# A helical minibinder against a putative Wolbachia DNA glycosylase

The target is a putative 3-methyladenine DNA glycosylase from Wolbachia pipientis wMel. Its binding site is made largely of loops, with contributions from helices and strands, and presents several aromatic side chains among polar groups.

Target sequence: MMSNTILPRNFYERPTLVVAGELLGKMLKFSNFSGIITEVEAYIGMSDPACHAAKGYTNRTSVMFGMPGFSYVYFIYGMYYCLNIVTEAEGFPAAVLIRGLKLIEPLEANLGGPGILCKRLNITKEHNKQDLTISHEFCVYESHLKPDYVCTPRIGISKGQEKFWRFKNLRSCVDYLPIG

Starting binder sequence: MTLEGKIEFAEMVIEAMKEDVEYFENNPSGRKLEEDYIKGLKRNKEYWKKELARLKKEEKEQQ

Structure prediction before any mutation:
């Protein structure tokens, strides 16, 4: 059962690894699209070699050092966009990458991959630096779903594989609730 | 995750944060952003130490 209560800024201000686990099962809303978050990865700060902020404060990474609850959308490999949500107090650069979505509206679909989901939802650089705590057009809703999950190494990184900062729903927990 | 899995994860996080704090403290750059980052790492470590204690209390109550 999904609620229409937007996750507040203080939800995102918490430690990134807590936020990442709690985002699983929440409903991502963007325009006419709604989907259950099924897979995320955490990127924590200047000491994480896989994190964009490891290269410091730049025009690209400035949003990561800002207020929690803002989107960070970037184009990578010349191929696709990735959606991240900034976490933790201003000044601490961290974010959660949305990697997987069980789309519910307008049509059910399993979207497995950060580029795939952004392409399907039409999320682009124009949706970078948006406040996800104030508008029903781009937000994450509270949810009573508490899916079980596993933590694994992150996908597609060359360093930091010892950090199990990828959170993925177990399939049996999200099969789930078709919108009927 | 099982309760045991949550405990193991918390232990992994605490160790990761400890290692990162030690690295920066042994290799200080003097930059303000780095000093603020180290403070954030320490806050994260303390959060997870408290979480680990809570999880271990829960484990004891299940026995």
């Amino acid at each position: 059962m999904m609620s229409n209560t937007i996750l507040p800024r203080n939800f995102y201000e918490r430690p990134t690894l807590v936020v990442a686990g709690e985002l699983l099962g929440k409903m991502l809303k963007f325009s006419n699209f709604s989907g259950i978050i099924t897979e995320v990865e955490a990127y924590i700060g200047m000491s994480d070699p896989a994190c964009h902020a490891a290269k410091g404060y730049t025009n690209r990474t400035s949003v990561m050092f800002g207020m929690p609850g803002f989107s960070y959308v970037y184009f990578i490999y010349g191929m696709y966009y990735c959606l991240n949500i900034v976490t933790e107090a201003e000044g601490f650069p961290a974010a959660v990458l949305i990697r997987g979505l069980k789309l519910i509206e307008p049509l059910e679909a399993n979207l497995g991959g950060p580029g795939i989901l952004c392409k399907r939802l039409n999320i682009t650089k124009e949706h970078n630096k948006q406040d996800l705590t104030i508008s029903h057009e781009f937000c994450v809703y509270e949810s009573h779903l508490k899916p079980d999950y596993v933590c694994t190494p992150r996908i597609g990184i060359s360093k930091g594989q010892e950090k199990f900062w990828r959170f993925k729903n177990l399939r049996s927990c999200v099969d789930y609730l078709p919108i009927g | 995750m099982t309760l045991e899995g949550k405990i193991e994860f918390a232990e992994m996080v605490i160790e990761a944060m400890k290692e990162d704090v030690e690295y920066f403290e042994n290799n200080p750059s003097g930059r303000k952003l780095e000093e603020d980052y180290i403070k954030g790492l320490k806050r994260n470590k303390e959060y997870w130490k408290k979480e680990l204690a809570r999880l271990k209390k829960e484990e004891k109550e299940q026995q």

The 63-residue binder has two helices joined by a loop. Helix 1 runs from target Trp165 and Leu17 toward Ser47, the connecting loop meets target Phe65, and helix 2 crosses target Phe92 to reach Pro15 and Val18.

All structures and outcomes here reflect a computational prediction of the interface, and none comes from an experiment. Each step mutates the binder and compares the variant with the reference, the best design up to that point.

## The helical faces and the connecting loop

Step 1 introduces p.Val13Met in helix 1, which is predicted to be severely damaging. In the reference, Val13 rests against target Leu17 and Trp165, whereas the methionine variant cannot be placed reliably on the target. The space between these residues may suit a compact, branched side chain better than a long one. Valine is retained.

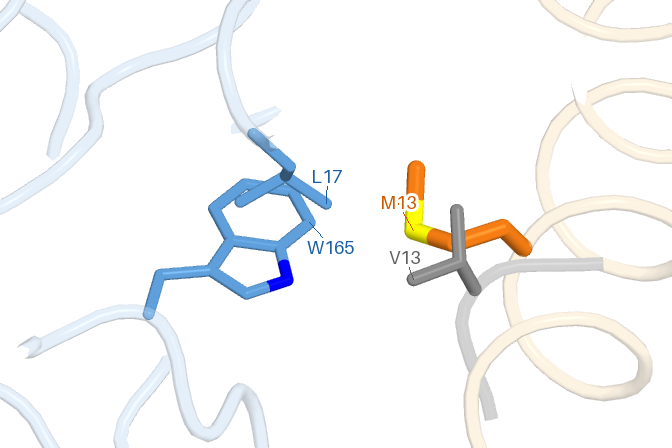
Binder p.Val13Met, with the old side chain in gray, the new one in orange, and target Leu17 and Trp165 in blue. Only one of the repeated predictions is pictured each time, with dashes for its possible hydrogen bonds; the text goes by what most predictions agree on, which may be fewer bonds.

Step 2 combines p.Met17Phe in helix 1 with p.Tyr47His in helix 2, and predicted binding is essentially unchanged. Binder Met17 only grazes target Leu17 and Ile44, while phenylalanine settles against Ile44. Histidine keeps the tyrosine's contacts with target Pro15 and Val18. Losses elsewhere, including the hydrogen bond from binder Tyr37 to the target Ile44 backbone, may offset the added packing. Neither mutation is kept from this step.

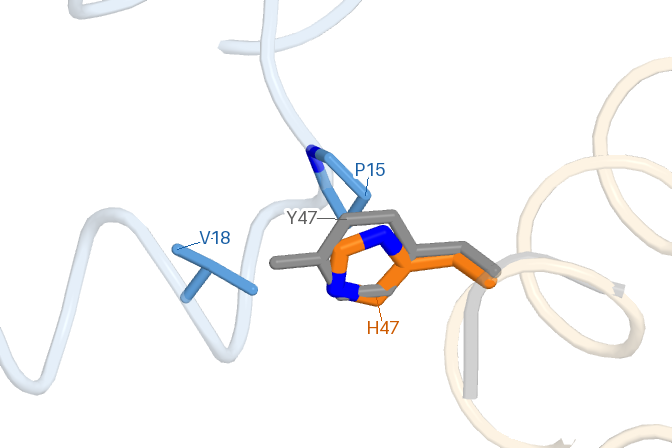
Binder p.Tyr47His beside target Pro15 and Val18.

Step 3 pairs p.Leu33Tyr in the connecting loop with p.Tyr47His, and the variant is expected to be a stronger binder. Leu33 reaches only target Phe65, but the larger aromatic side chain also meets Tyr57 and Gly91. Nearby, binder Phe24 and Arg31 now lie against target Met46, and Arg31 hydrogen-bonds to the backbone of target Ala54. Because binder His47 merely preserves existing contacts, the loop tyrosine is a plausible source of the gain, although it is not tested alone. Both mutations enter the reference.

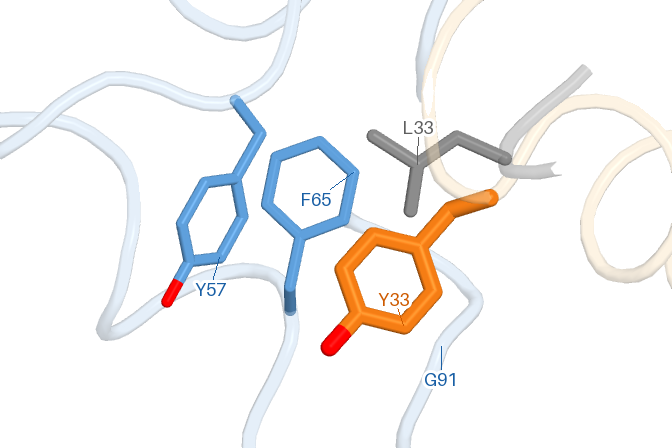
Binder p.Leu33Tyr with target Tyr57, Phe65 and Gly91.

## The binder surface and the edge near target Trp165

In step 4, p.Glu19Lys in helix 1 is computed to be neutral. Neither side chain makes a persistent contact with the target, which probably explains why reversing the charge matters so little. The binder's N-terminal region gains contacts with the target's C-terminal tail, while binder Phe9 leaves target Leu17 and binder Arg31 loses its hydrogen bond. The reference keeps Glu19.

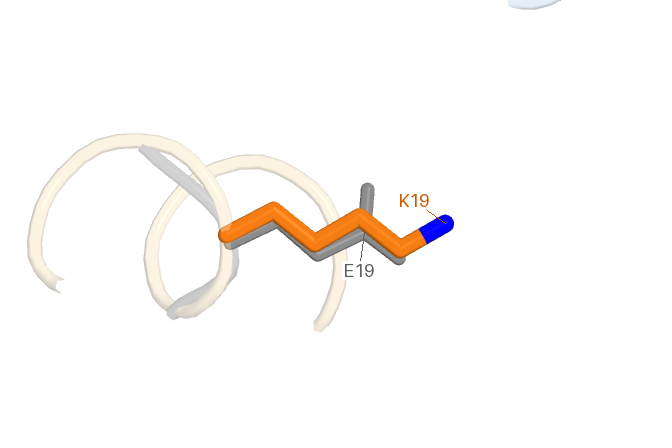
Binder p.Glu19Lys, with no target residue near enough to be shown.

Step 5 makes another charge reversal, p.Glu59Arg near the end of helix 2, and is predicted to be tolerated without benefit. This position does not engage the target before or after the mutation. Binder Met1 and Glu8 pick up contacts with the target's tail, and Phe9 again loses target Leu17, with no evident net effect. The mutation is not adopted.

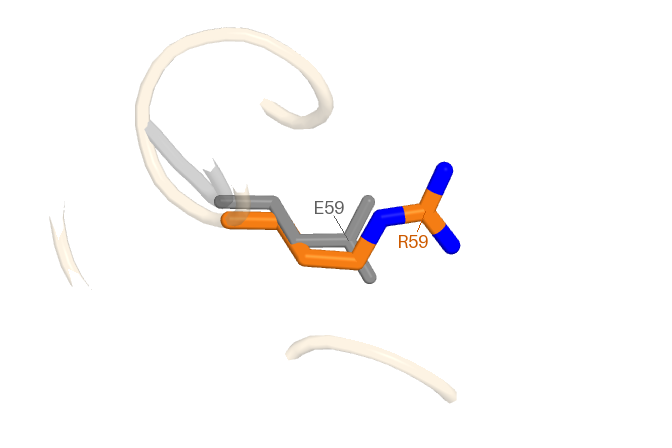
Binder p.Glu59Arg, with no target residue within drawing range.

Step 6, p.Met12Ser in helix 1, is predicted to boost binding slightly. Methionine lies against target Phe164 and Trp165, whereas the small, polar serine has no stable partner on the target. Trp165 now meets binder Met17 in place of Val13. Removing a bulky side chain may let the helix settle differently, but the contacts alone do not clearly explain the gain. Ser12 is carried forward.

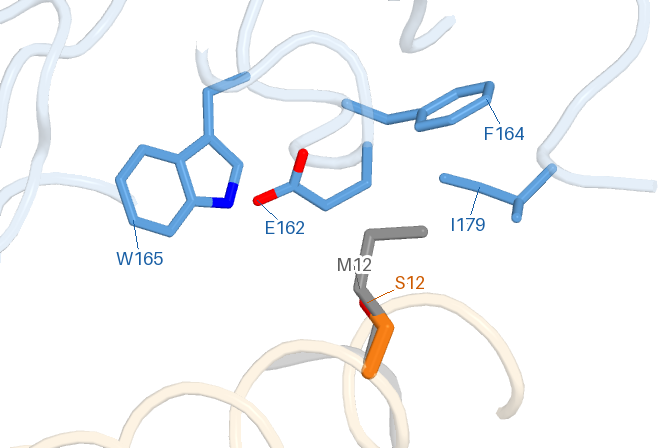
Binder p.Met12Ser near target Glu162, Phe164, Trp165 and Ile179.

## The target loops around Ser47 and Phe92

With p.Tyr37Phe in helix 2, step 7 leaves predicted binding about the same. Tyr37 hydrogen-bonds to the backbone of target Ile44, Met46 and Ser47, as well as to the Ser47 side chain. Phenylalanine gives up these bonds but still nestles against target Gly45, Met46, Ser47, Phe92 and Pro93. The ring therefore seems to matter more than the hydroxyl, whose bonds may only repay the cost of removing it from water. Tyrosine stays in the reference.

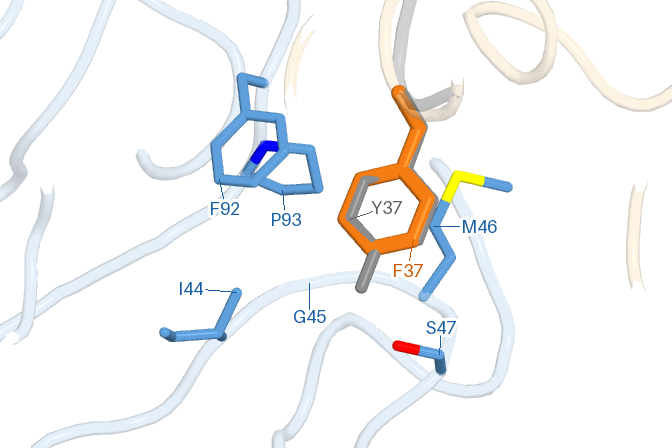
Binder p.Tyr37Phe among target Ile44, Gly45, Met46, Ser47, Phe92 and Pro93.

Step 8 places p.Gly40Leu and p.Arg43Tyr together in helix 2, a combination computed to be highly unfavorable. In the reference, Gly40 just brushes target Phe92, and Arg43 has only marginal contact with target Ala89. The variant has no dependable binding arrangement. Leucine may crowd a place where glycine allows a close approach, but this step cannot separate the two mutations. Both are discarded.

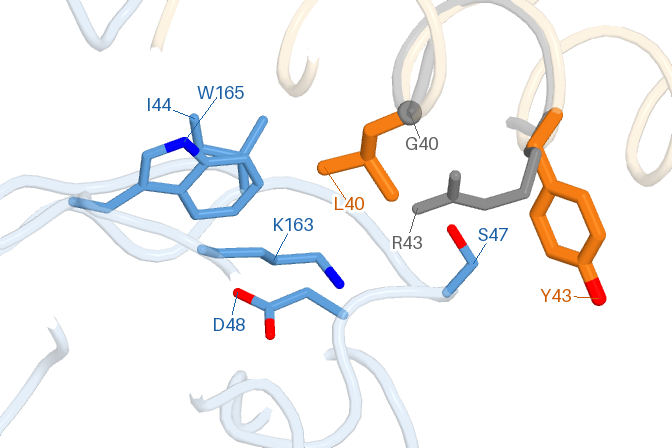
Binder p.Gly40Leu and p.Arg43Tyr, with the reference overlaid on the variant's pose near target Ile44, Ser47, Asp48, Lys163 and Trp165.

In step 9, p.Phe24Ala in helix 1 is predicted to be tolerated, with little change either way. The phenyl ring covers target Met46 and Ser47, and alanine holds on to neither. Among other shifts, binder Asp20 exchanges its hydrogen bond to target Ser47 for a salt bridge with target Lys163. Either the ring contributes little or the new charge pair compensates for it. Phe24 is retained.

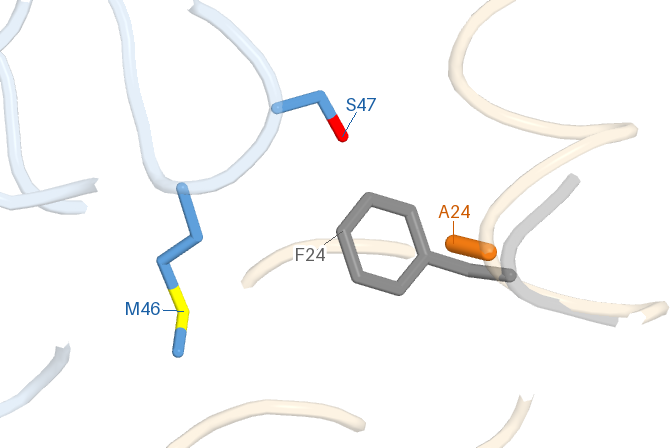
Binder p.Phe24Ala next to target Met46 and Ser47.

Step 10 introduces p.Asp36Pro early in helix 2, and predicted binding is slightly weaker. Aspartate sits against target Gly91, whereas proline only skims Gly91 and Phe92. Binder Lys32 also loses target Tyr57, although binder Asn44 gains target Pro15. Proline's constrained backbone may disturb how the adjacent loop meets the target. The reference is unchanged.

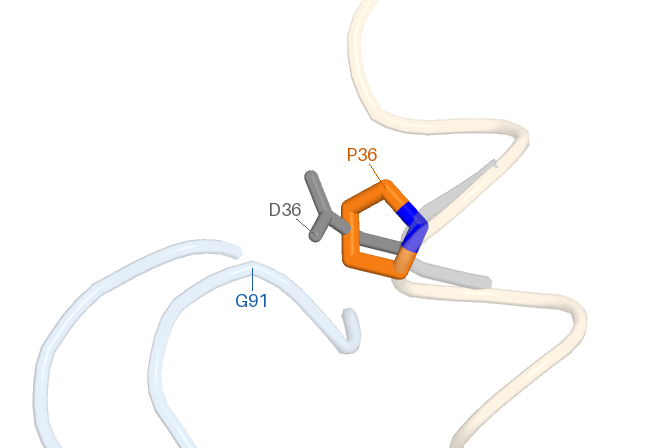
Binder p.Asp36Pro beside target Gly91.

## Along helix 1 and across to helix 2

Step 11, p.Gly5Asn near the start of helix 1, is computed to make no appreciable difference. Neither residue has a lasting target contact, and the rest of the interface is unaltered. This position appears to have room for a side chain, but asparagine finds no partner there and is not kept.

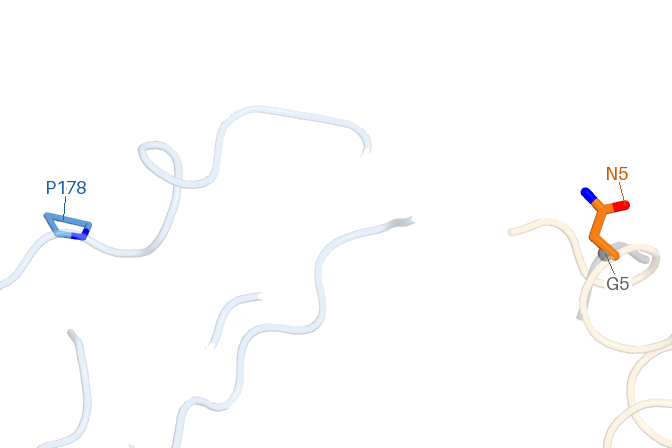
Binder p.Gly5Asn in the vicinity of target Pro178.

In step 12, p.Asp20Gln in helix 1 is predicted to diminish binding sharply. Asp20 rests against target Ser47 and hydrogen-bonds to it, while the glutamine variant has no well-defined position on the target. That bond disappears in step 9 without penalty, so its loss is unlikely to be the whole explanation. Aspartate's shorter reach, or its negative charge near target Lys163, may also matter. Asp20 remains.

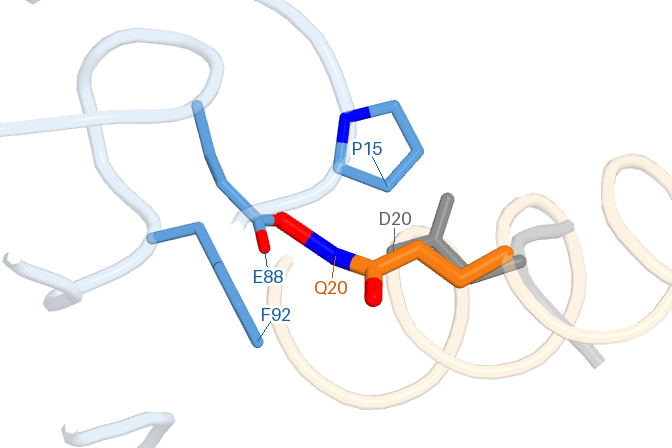
Binder p.Asp20Gln, with the reference superimposed on the variant's pose near target Pro15, Glu88 and Phe92.

Step 13 makes p.Gly40Tyr in helix 2, and the variant is expected to be a much weaker binder. Glycine lightly touches target Phe92, and with tyrosine the modelled complex becomes too uncertain to interpret. The likely cause is a lack of room for a ring where the helix passes the target loop. A residue with little contact can thus be important for the space it leaves. Glycine is kept.

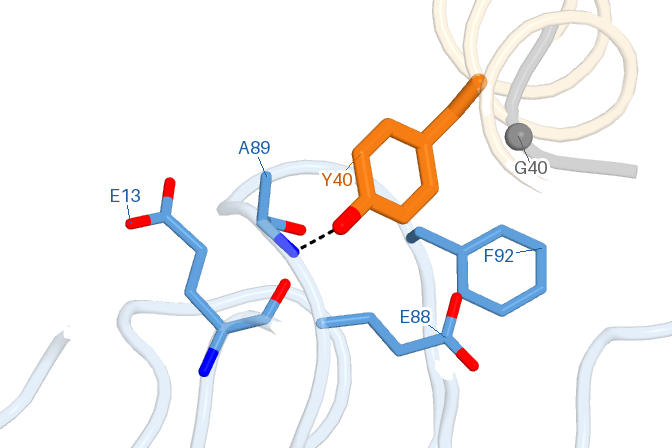
Binder p.Gly40Tyr with target Glu13, Glu88, Ala89 and Phe92.

Step 14 makes p.Ala16Ile in helix 1, which is predicted to be slightly advantageous. In the current reference, alanine scarcely reaches target Lys163, whereas isoleucine packs against both Lys163 and Trp165. The larger hydrophobic side chain plausibly fills a gap between the indole ring and the aliphatic part of the lysine. Ile16 joins the reference.

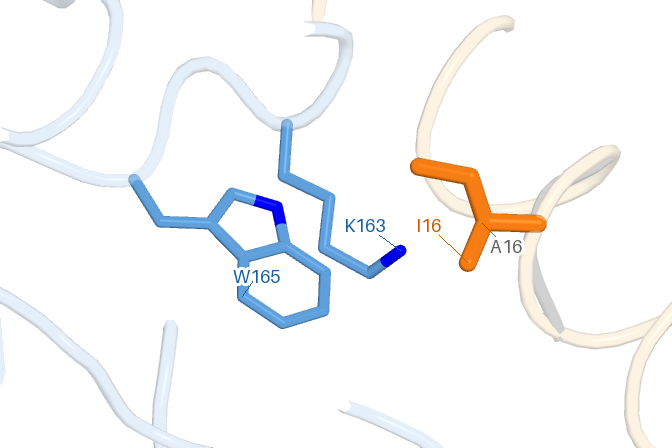
Binder p.Ala16Ile beside target Lys163 and Trp165.

## The connecting loop and its flanking helices

Step 15 combines p.Ile16Val in helix 1 with p.Tyr33Val in the loop, and predicted binding is weaker. Val16 retains target Trp165 but loses Lys163. Val33 keeps target Phe65 and adds Met46, yet gives up Tyr57 and Gly91. The contacts that binder Phe24 and Arg31 gain in step 3 also vanish. Both shortened side chains may contribute to the decline, in shares that cannot be assigned, and neither is adopted.

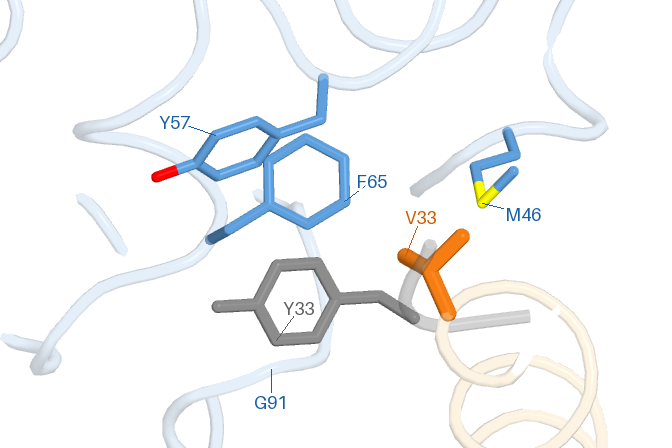
Binder p.Tyr33Val with target Met46, Tyr57, Phe65 and Gly91.

Step 16 pairs p.Asp20Met with p.Tyr37Phe and is computed to be strongly unfavorable. In the reference, both binder residues hydrogen-bond to target Ser47, while the variant yields no trustworthy pose. Phenylalanine alone is tolerated in step 7 and replacing aspartate is damaging in step 12, which points toward position 20. A combined effect of removing both polar groups remains possible. The reference stands.

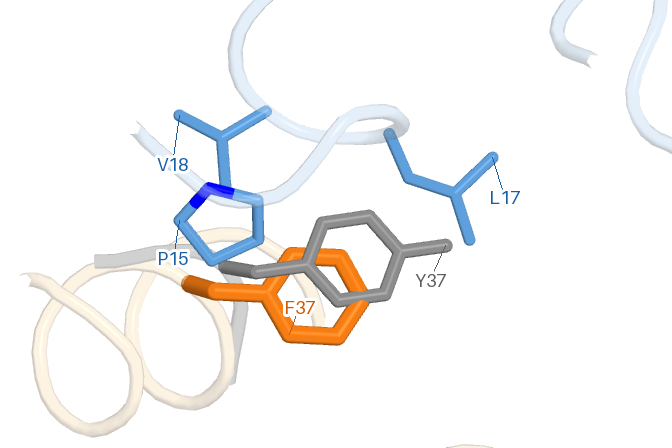
Binder p.Tyr37Phe, with the reference overlaid on the variant's pose near target Pro15, Leu17 and Val18.

In step 17, p.Gly40Leu on its own is predicted to diminish binding greatly. The glancing contact of glycine with target Phe92 gives way to an uncertain placement of the whole binder. Leucine is therefore sufficient for a loss like that in step 8, without any mutation at binder position 43. Aliphatic and aromatic replacements fare alike, supporting the inference that bulk is the problem. Gly40 stays.

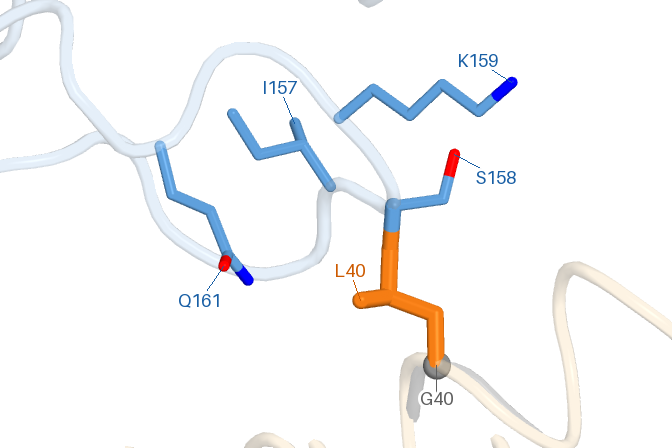
Binder p.Gly40Leu, with the reference aligned to the variant's pose near target Ile157, Ser158, Lys159 and Gln161.

Step 18 introduces p.Tyr37Val in helix 2, and predicted binding is far weaker. Tyrosine spans the target loops bearing Ser47 and Phe92, but with valine no reliable interface emerges. Phenylalanine also lacks the hydroxyl and is tolerated, so the missing ring is the more probable cause. Valine is presumably too short to bridge these loops, and its branching is less suited to a helix. The mutation is discarded.

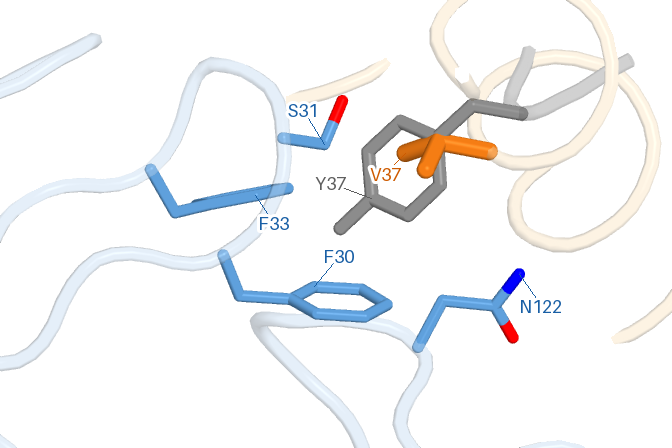
Binder p.Tyr37Val, with the reference superimposed on the variant's pose near target Phe30, Ser31, Phe33 and Asn122.

Step 19, p.Tyr33Trp in the connecting loop, is computed to be unfavorable. Tryptophan meets the same target residues as tyrosine, namely Tyr57, Phe65 and Gly91, and binder Met1, Glu8 and Phe9 add contacts with the target's tail. These contacts do not account for the decline, though the larger indole may fit the site less comfortably. Tyr33 is retained.

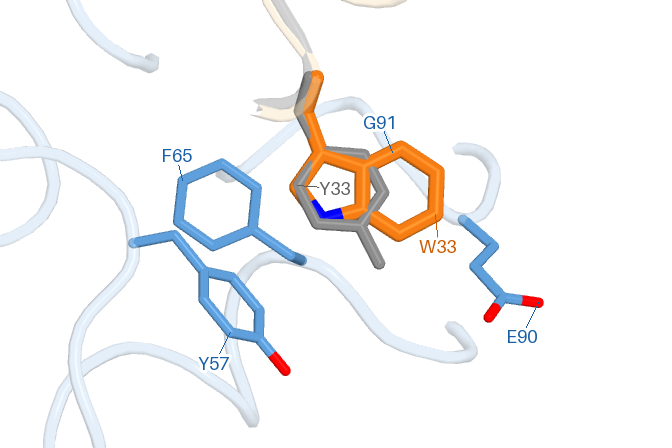
Binder p.Tyr33Trp among target Tyr57, Phe65, Glu90 and Gly91.

## The interface as a whole

The highest-ranked variant is the reference established in step 14, carrying p.Met12Ser, p.Ala16Ile, p.Leu33Tyr and p.Tyr47His. It is expected to be a much stronger binder than the starting design, and its interface is modelled with confidence.

Final binder sequence: MTLEGKIEFAESVIEIMKEDVEYFENNPSGRKYEEDYIKGLKRNKEHWKKELARLKKEEKEQQ

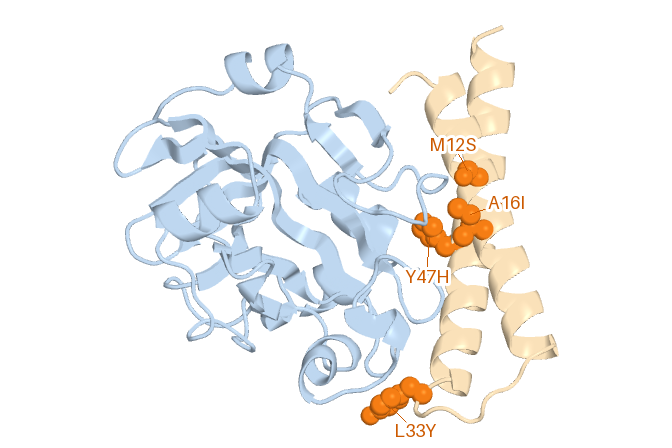
The final complex, with the target in pale blue, the binder in pale orange, and the side chains that differ from the start as orange spheres.

Several binder residues contribute contacts but are never varied, so their preferences are unknown. Met1 forms a backbone hydrogen bond with target Tyr149, and Phe9 sits among target Leu17, Cys151, Trp165 and Phe167. On helix 2, Leu41 meets target Phe92, Asn44 hydrogen-bonds to target Glu88, and Trp48 covers target Leu17 and Val18.

Among the binder positions tested, the predictions favor an aromatic ring at 37, either tyrosine or phenylalanine, between the target's Ser47 and Phe92 loops. They also favor glycine at 40 beside target Phe92, aspartate at 20 beside target Ser47, and tyrosine at 33 against target Tyr57, Phe65 and Gly91. On helix 1, they prefer compact valine at 13, with smaller advantages for serine at 12 and for isoleucine at 16 against target Lys163 and Trp165.

The mutations tried at binder positions 5, 19, 24 and 59 make little predicted difference, and extra contacts with the target's tail bring no computed gain. The predictions argue against bulk at 40, methionine at 13, replacing aspartate at 20 and removing the ring at 37. Tryptophan at 33 is also disfavored, as, more mildly, is proline at 36.